The target was ubiquitin-conjugating enzyme E2 W.

Target sequence: MCHLFQQGEKFELEFNFGPNYPLESPQVIFVGNNVPIHPHIYSNGHICLDVLYNHWSPVQTVASICLSLQSMLSSCTKKEPPPDNATYVKTARANPKHTAWAFHDDTV

Starting minibinder: QETLPKSNRLRFELVFKNDGEAEFDFDIEPVIDFYFRHFKKLPPPTQKEFIKQFKKALKKLSSTSREGKFGRRLLKKLKKYVKEQQ

Structure prediction before any mutation:
């Protein structure tokens, strides 16, 4: 049970599909003025979710990605940014698929 | 919210409900059509493997959830398409 997010809170999500979708994952970012505060969501809207990167599979759909995001947000126990948020946001590109992600456990 | 763009972009809202569950505010039929357009570009062996894995994932969803209902609709369209290509 996670009640860290209030009823009626709204967050705008954007999917951008590249020419190689669905062989490659879409870009999925939070946009706008209200980005969720979560240990896997950077303040610039970038999302650290393995199904978008090292666990991407052509069987993932918009719905399955949304279910993964819903599960990630609902399982949150602390409303805090990633530990490296400030450093990441300072050097990040606008498109997280152009970022050289350094997941500690991001190999397939 | 705009309807699904003709470009490669979708935007919609995630809205938190009373029980702490997040819900996406999108129209499912345009999303199904958008997904189906991209599915058609996959090689036939990949399409068949996709359907196999999608069935496995769908079994993990509640049969009464929005996601389960969405997934069953999508699966039906995918299977029909693949059958018609044979």
């Amino acid at each position: 049970m996670c009640h860290l997010f209030q009823q009626g809170e709204k967050f705008e999500l954007e999917f951008n599909f590249g020419p190689n979708y669905p062989l490659e994952s879409p870009q999925v970012i939070f946009v706008g003025n209200n980005v969720p505060i979560h240990p896997h969501i950077y303040s610039n809207g970038h999302i650290c979710l393995d199904v978008l990167y090292n666990h991407w599979s052509p069987v993932q759909t918009v719905a399955s990605i949304c279910l993964s995001l819903q599960s990630m947000l609902s399982s949150c126990t602390k409303k805090e940014p990633p530990p490296d948020n400030a450093t990441y946001v300072k050097t990040a590109r606008a498109n997280p698929k152009h970022t050289a992600w350094a997941f500690h456990d991001d190999t397939v | 919210q705009e309807t699904l763009p003709k470009s490669n972009r979708l935007r919609f809202e995630l809205v938190f409900k009373n029980d702490g569950e997040a819900e996406f505010d999108f129209d499912i039929e345009p999303v199904i059509d958008f997904y189906f357009r991209h599915f058609k570009k996959l090689p036939p062996p990949t399409q068949k493997e996709f359907i196999k894995q999608f069935k496995k994932a769908l079994k993990k969803l509640s049969s009464t959830s929005r996601e389960g209902k969405f997934g069953r609709r999508l699966l039906k369209k995918l299977k029909k398409y693949v059958k018609e290509q044979q």

All structures and changes in binding described here were predicted by computation; none was measured.

## Round 1

E13Q/F24I was predicted to be neutral, and the starting design remained the incumbent. In the binder's first strand, Gln13 lay against target Lys10 as glutamate had. In the second, Ile24 kept the phenylalanine's contact with target Cys66 and also reached Ala63.

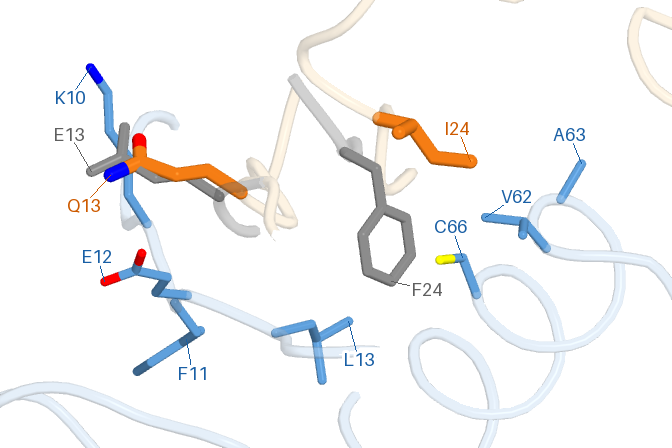
E13Q and F24I near target Lys10, Ala63 and Cys66, with old side chains gray, new ones orange and target residues blue. Each close-up shows one of several predicted models, with close polar atoms joined by dashes; the text follows the consensus of the predictions, so the two can differ.

## Round 2

Y35L/L61V ranked level with the incumbent and was dropped. Leu35, in the binder's first helix, traded target Thr61 for the more hydrophobic Phe17 and Val62, but binder Phe50 lost target Pro58, perhaps offsetting any gain. Binder loop position 61 made no lasting contact either way.

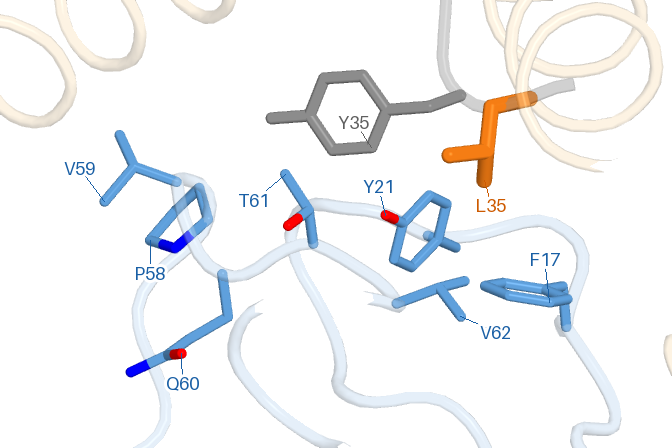
Y35L beside target Phe17, Thr61 and Val62.

## Round 3

L14N/F34Y was predicted to bind worse and was rejected. Binder Leu14 had formed a backbone hydrogen bond with target Phe11, and binder Phe34 had rested on target Phe17. The variant could not be placed reliably, so a cost from the added polarity was only a guess.

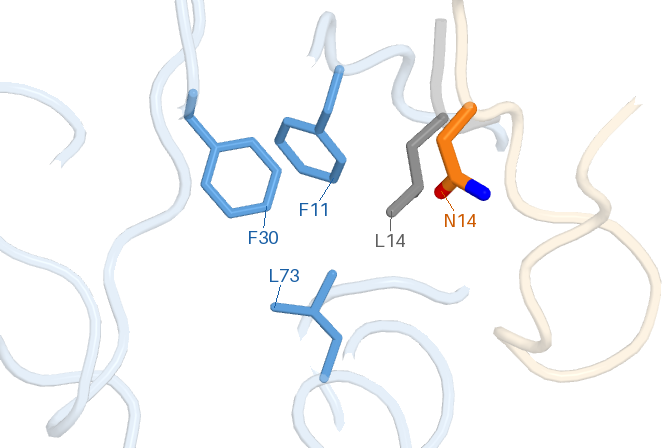
L14N with target Phe11, Phe30 and Leu73.

## Round 4

L14M/F24L left predicted binding about the same and was not kept. Both binder strand positions, previously next to target Phe11 and Cys66 respectively, stayed hydrophobic. The modelled complex was too uncertain to reveal their new contacts.

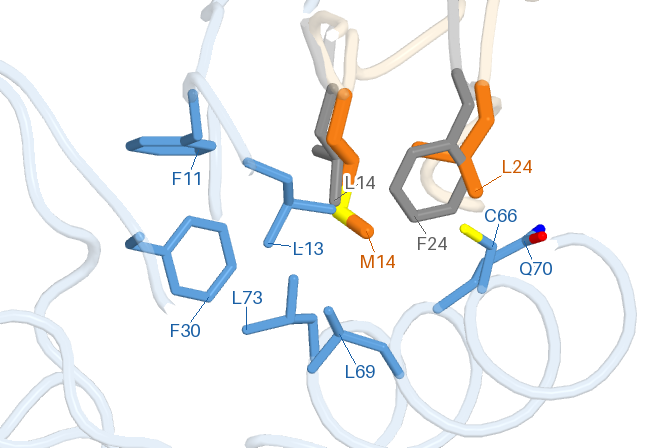
L14M and F24L near target Phe11, Cys66 and Gln70.

## Round 5

D19E/A22R/E49D/E67K ranked lower and was discarded. Binder Ala22 and Glu67 had touched target Gln70 and Leu67, while the other two positions had little or no contact. A bulky arginine or the charge reversal may have disturbed that patch, but no dependable structure emerged to show it.

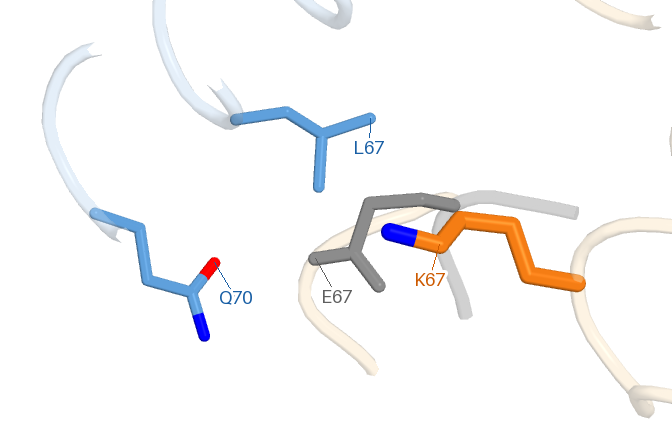
E67K laid onto the incumbent's pose, near target Leu67 and Gln70.

## Round 6

K17R/N18F/E49M/F50P gave a poorer predicted binder, so the incumbent stood. Binder Asn18, in a loop, had hydrogen-bonded to target Gln7, and binder Phe50 had met target Pro58. Phenylalanine cannot replace an amide's hydrogen bonds, and proline could have distorted the second helix, though the variant's uncertain placement left both explanations open.

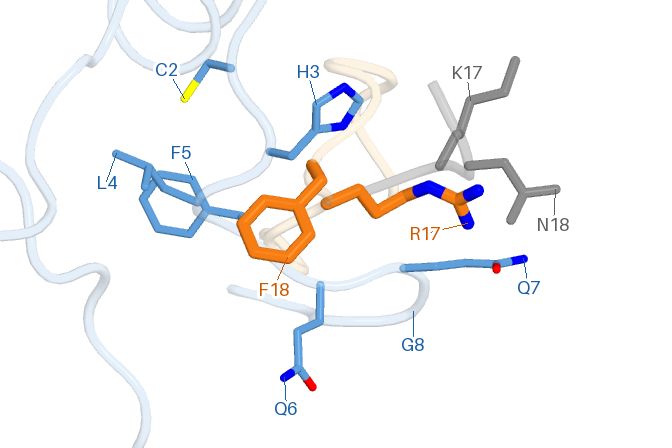
K17R and N18F overlaid on the incumbent's pose, near target His3 and Gln7.

## Round 7

V15E/E67V was predicted to be neutral and was set aside. Glu15, in the binder's first strand, kept valine's contact with target Lys10 and added Gly8. In the third helix, binder position 67 gave up target Leu67 and only grazed Ala63.

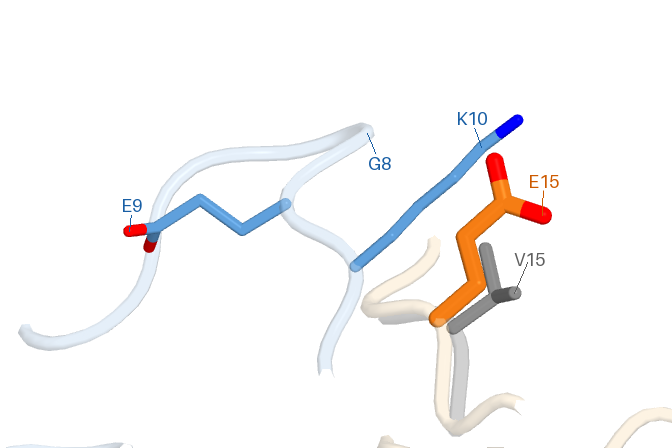
V15E alongside target Gly8, Glu9 and Lys10.

## Round 8

V15E alone also ranked alongside the incumbent, which stayed. The glutamate again reached target Gly8 and Lys10, but formed no salt bridge with the lysine. Placing opposite charges close together was not enough to improve predicted binding.

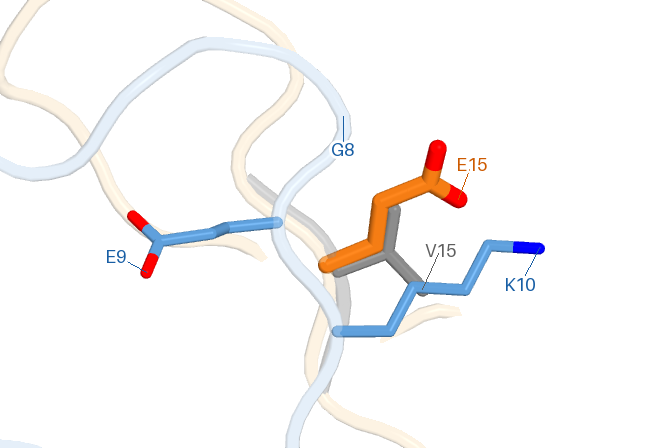
V15E with target Gly8 through Lys10.

## Round 9

F12V was predicted to bind far more tightly and became the incumbent. Binder Phe12, midway along the first strand, had pressed against target Leu13, Phe15, Val62 and Cys66. Valine retained only the Phe15 contact and the backbone hydrogen bond to target Leu13.

Elsewhere, binder Arg11 gained contacts with target Glu12 and Val31, and binder Phe24 reached target Gln70. Possibly the large ring had crowded the interface, and a small, branched residue well suited to strands let its neighbours settle closer.

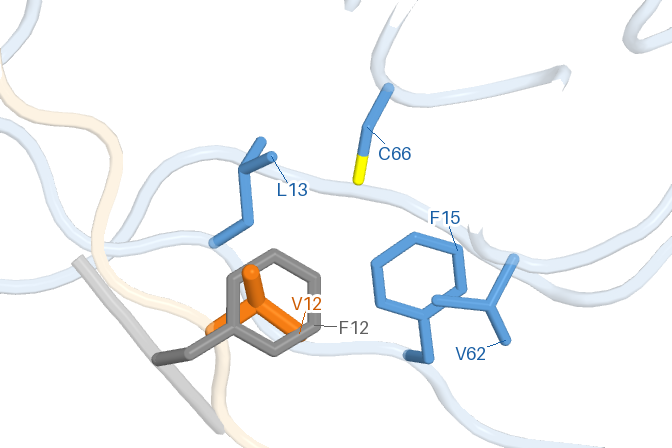
F12V facing target Leu13, Phe15, Val62 and Cys66.

## Round 10

V15E, made on the new incumbent, was predicted to be deleterious and was rejected. Glutamate touched target Gly8 and Lys10 just as before, so the contacts did not explain the decline. The edit's earlier neutrality did not carry over to a binder containing Val12.

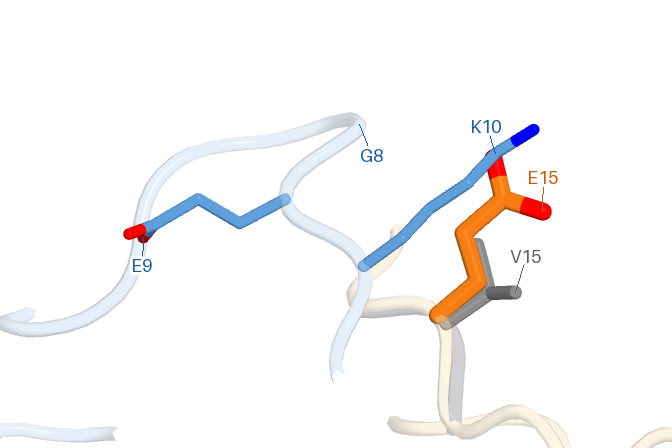
V15E next to target Gly8, Glu9 and Lys10.

## Round 11

L14M/F16Y/F24L/H38G was predicted to be beneficial, and all four edits were carried forward. Binder Met14 kept its backbone bond to target Phe11, while its flexible side chain reached Leu13, Leu69 and Gln70. Binder Tyr16 preserved the backbone bonds and the contacts with target Phe5, Phe11 and Leu73, adding Gln6, Glu9, Gln70 and Ser74. A hydroxyl-bearing ring plausibly suited this hydrophobic site with polar surroundings.

Binder Leu24 held target Cys66 but exchanged Leu67 and Gln70 for Ala63. Binder Gly38 gave up histidine's hydrogen bond to the backbone of target Tyr21. L14M/F24L had been neutral on the starting design, but with the background changed, no single edit could take the credit.

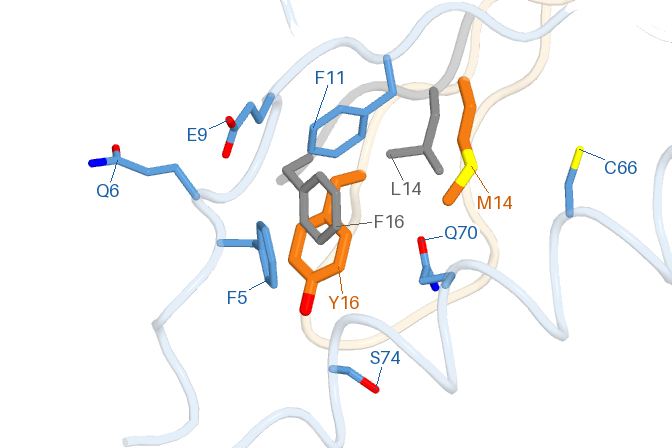
F16Y and L14M among target Phe5, Phe11, Gln70 and Ser74.

## Round 12

K17Q/V31A ranked far higher and took over as the incumbent. In the binder loop after the first strand, Gln17 turned lysine's simple contact with target Gln7 into a hydrogen bond and kept the backbone bond to target Gln70. In the first helix, binder Ala31 largely withdrew from target Val62, which binder Leu10 now touched. Pairing of the two amides, extra room beside the helix, or both may have helped.

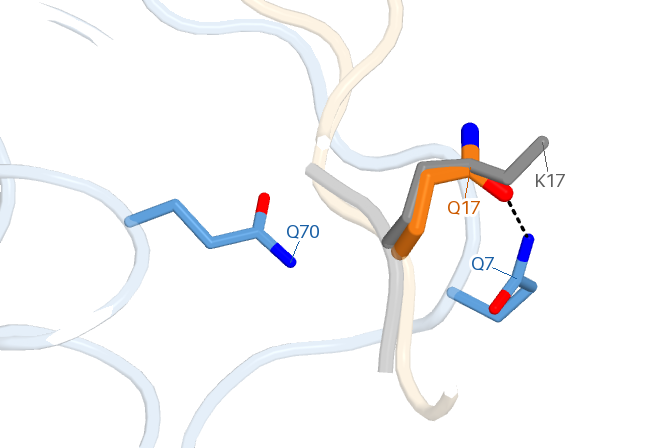
K17Q with target Gln7 and Gln70.

## Round 13

R11N/M14E/Q53F/F54Y was predicted to bind far more weakly and was discarded. Binder Arg11 had formed salt bridges with target Glu12 and Glu14, and binder Met14 had nestled against target Phe11, Cys66 and Gln70. The two second-helix positions had lain near target Val59. No reliable complex was obtained, but losing the salt bridges and putting a charge in a largely nonpolar site were plausible costs.

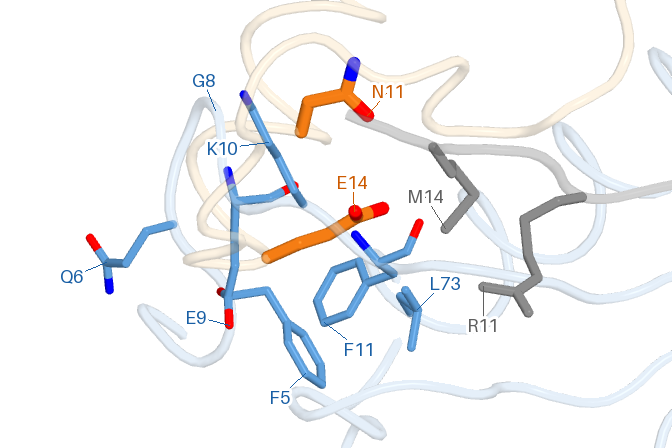
M14E and R11N laid onto the incumbent's pose, with target Lys10, Phe11 and Leu73.

## Round 14

F34D/F50L was a poorer predicted binder and was not adopted. Binder Asp34 still met target Phe17 and Tyr21, but a carboxylate probably suited those rings less than phenylalanine had. Binder Leu50 kept target Pro58 while swapping Leu23 for Val59, so either edit could have been responsible.

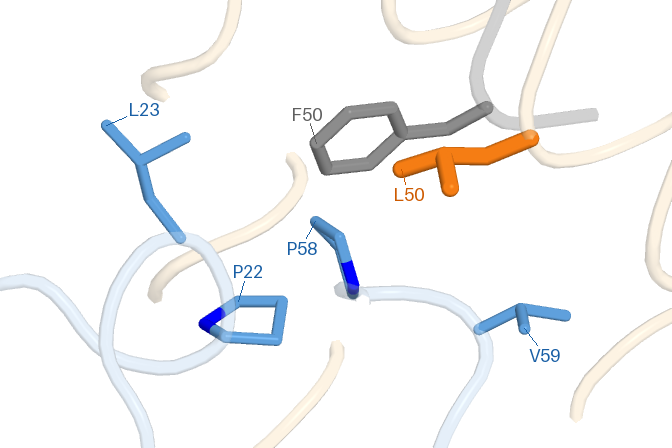
F50L near target Leu23, Pro58 and Val59.

## Round 15

G38Y ranked far lower, and glycine stayed. Binder Gly38 had only brushed target Tyr21 and Pro22, whereas tyrosine contacted the whole target stretch from Asn20 to Leu23. Meanwhile, binder Met14 lost its side-chain contact with target Phe11. Bulk against this loop may have shifted the binder, costing more than the added contacts returned.

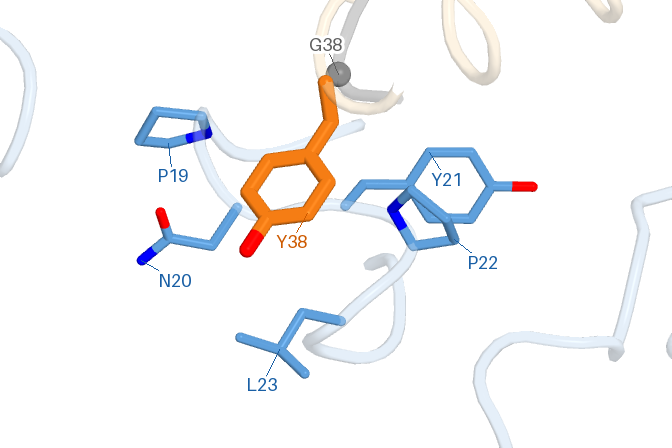
G38Y against target Asn20, Tyr21, Pro22 and Leu23.

## Round 16

R9K made little difference to predicted binding, and the incumbent was retained. At the start of the binder's first strand, lysine kept arginine's contacts with target Glu14 and Asn16 and added a salt bridge to Glu14. The cost of pulling those charges from water may have cancelled the benefit.

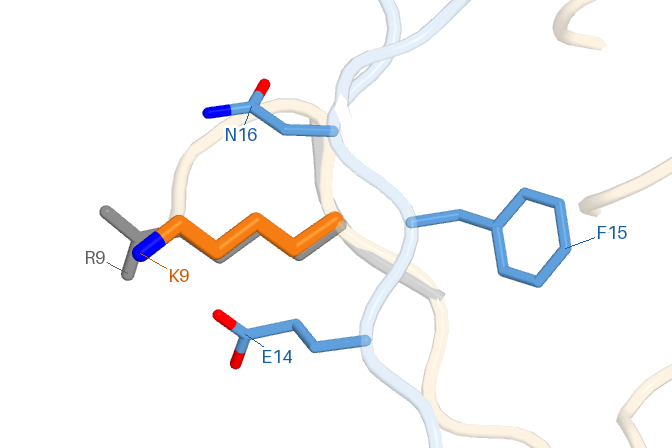
R9K beside target Glu14, Phe15 and Asn16.

## What the predictions favored

The best design carried F12V/L14M/F16Y/K17Q/F24L/V31A/H38G and was predicted to bind far better than the start.

Final sequence: QETLPKSNRLRVEMVYQNDGEAELDFDIEPAIDFYFRGFKKLPPPTQKEFIKQFKKALKKLSSTSREGKFGRRLLKKLKKYVKEQQ

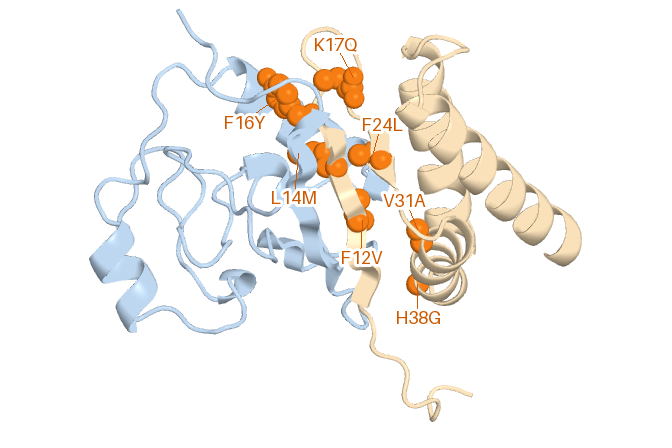
The final complex, with the target pale blue, the binder pale orange and side chains that differ from the start as orange spheres.

The predictions favored a binder strand hydrogen-bonded along the target's backbone from Gly8 to Phe17. The clearest preference was for compact valine over phenylalanine at binder position 12. The best design also kept Arg11 opposite the target's acidic Glu12 and Glu14. Hydrophobic Met14, aromatic Tyr16 and hydrogen-bonding Gln17 completed this part of the binder, although they succeeded only in combination with other edits, as did Leu24 and Ala31.

In the binder's helices, the favored pattern was small residues at 31 and 38, with phenylalanine at 34 against target Phe17 and Tyr21 and at 50 against target Leu23 and Pro58. Single edits argued against bulky tyrosine at binder position 38 and, once Val12 was present, glutamate at 15. Grouped edits suggested, less firmly, avoiding polar or charged replacements at binder positions 14 and 34, and proline at 50.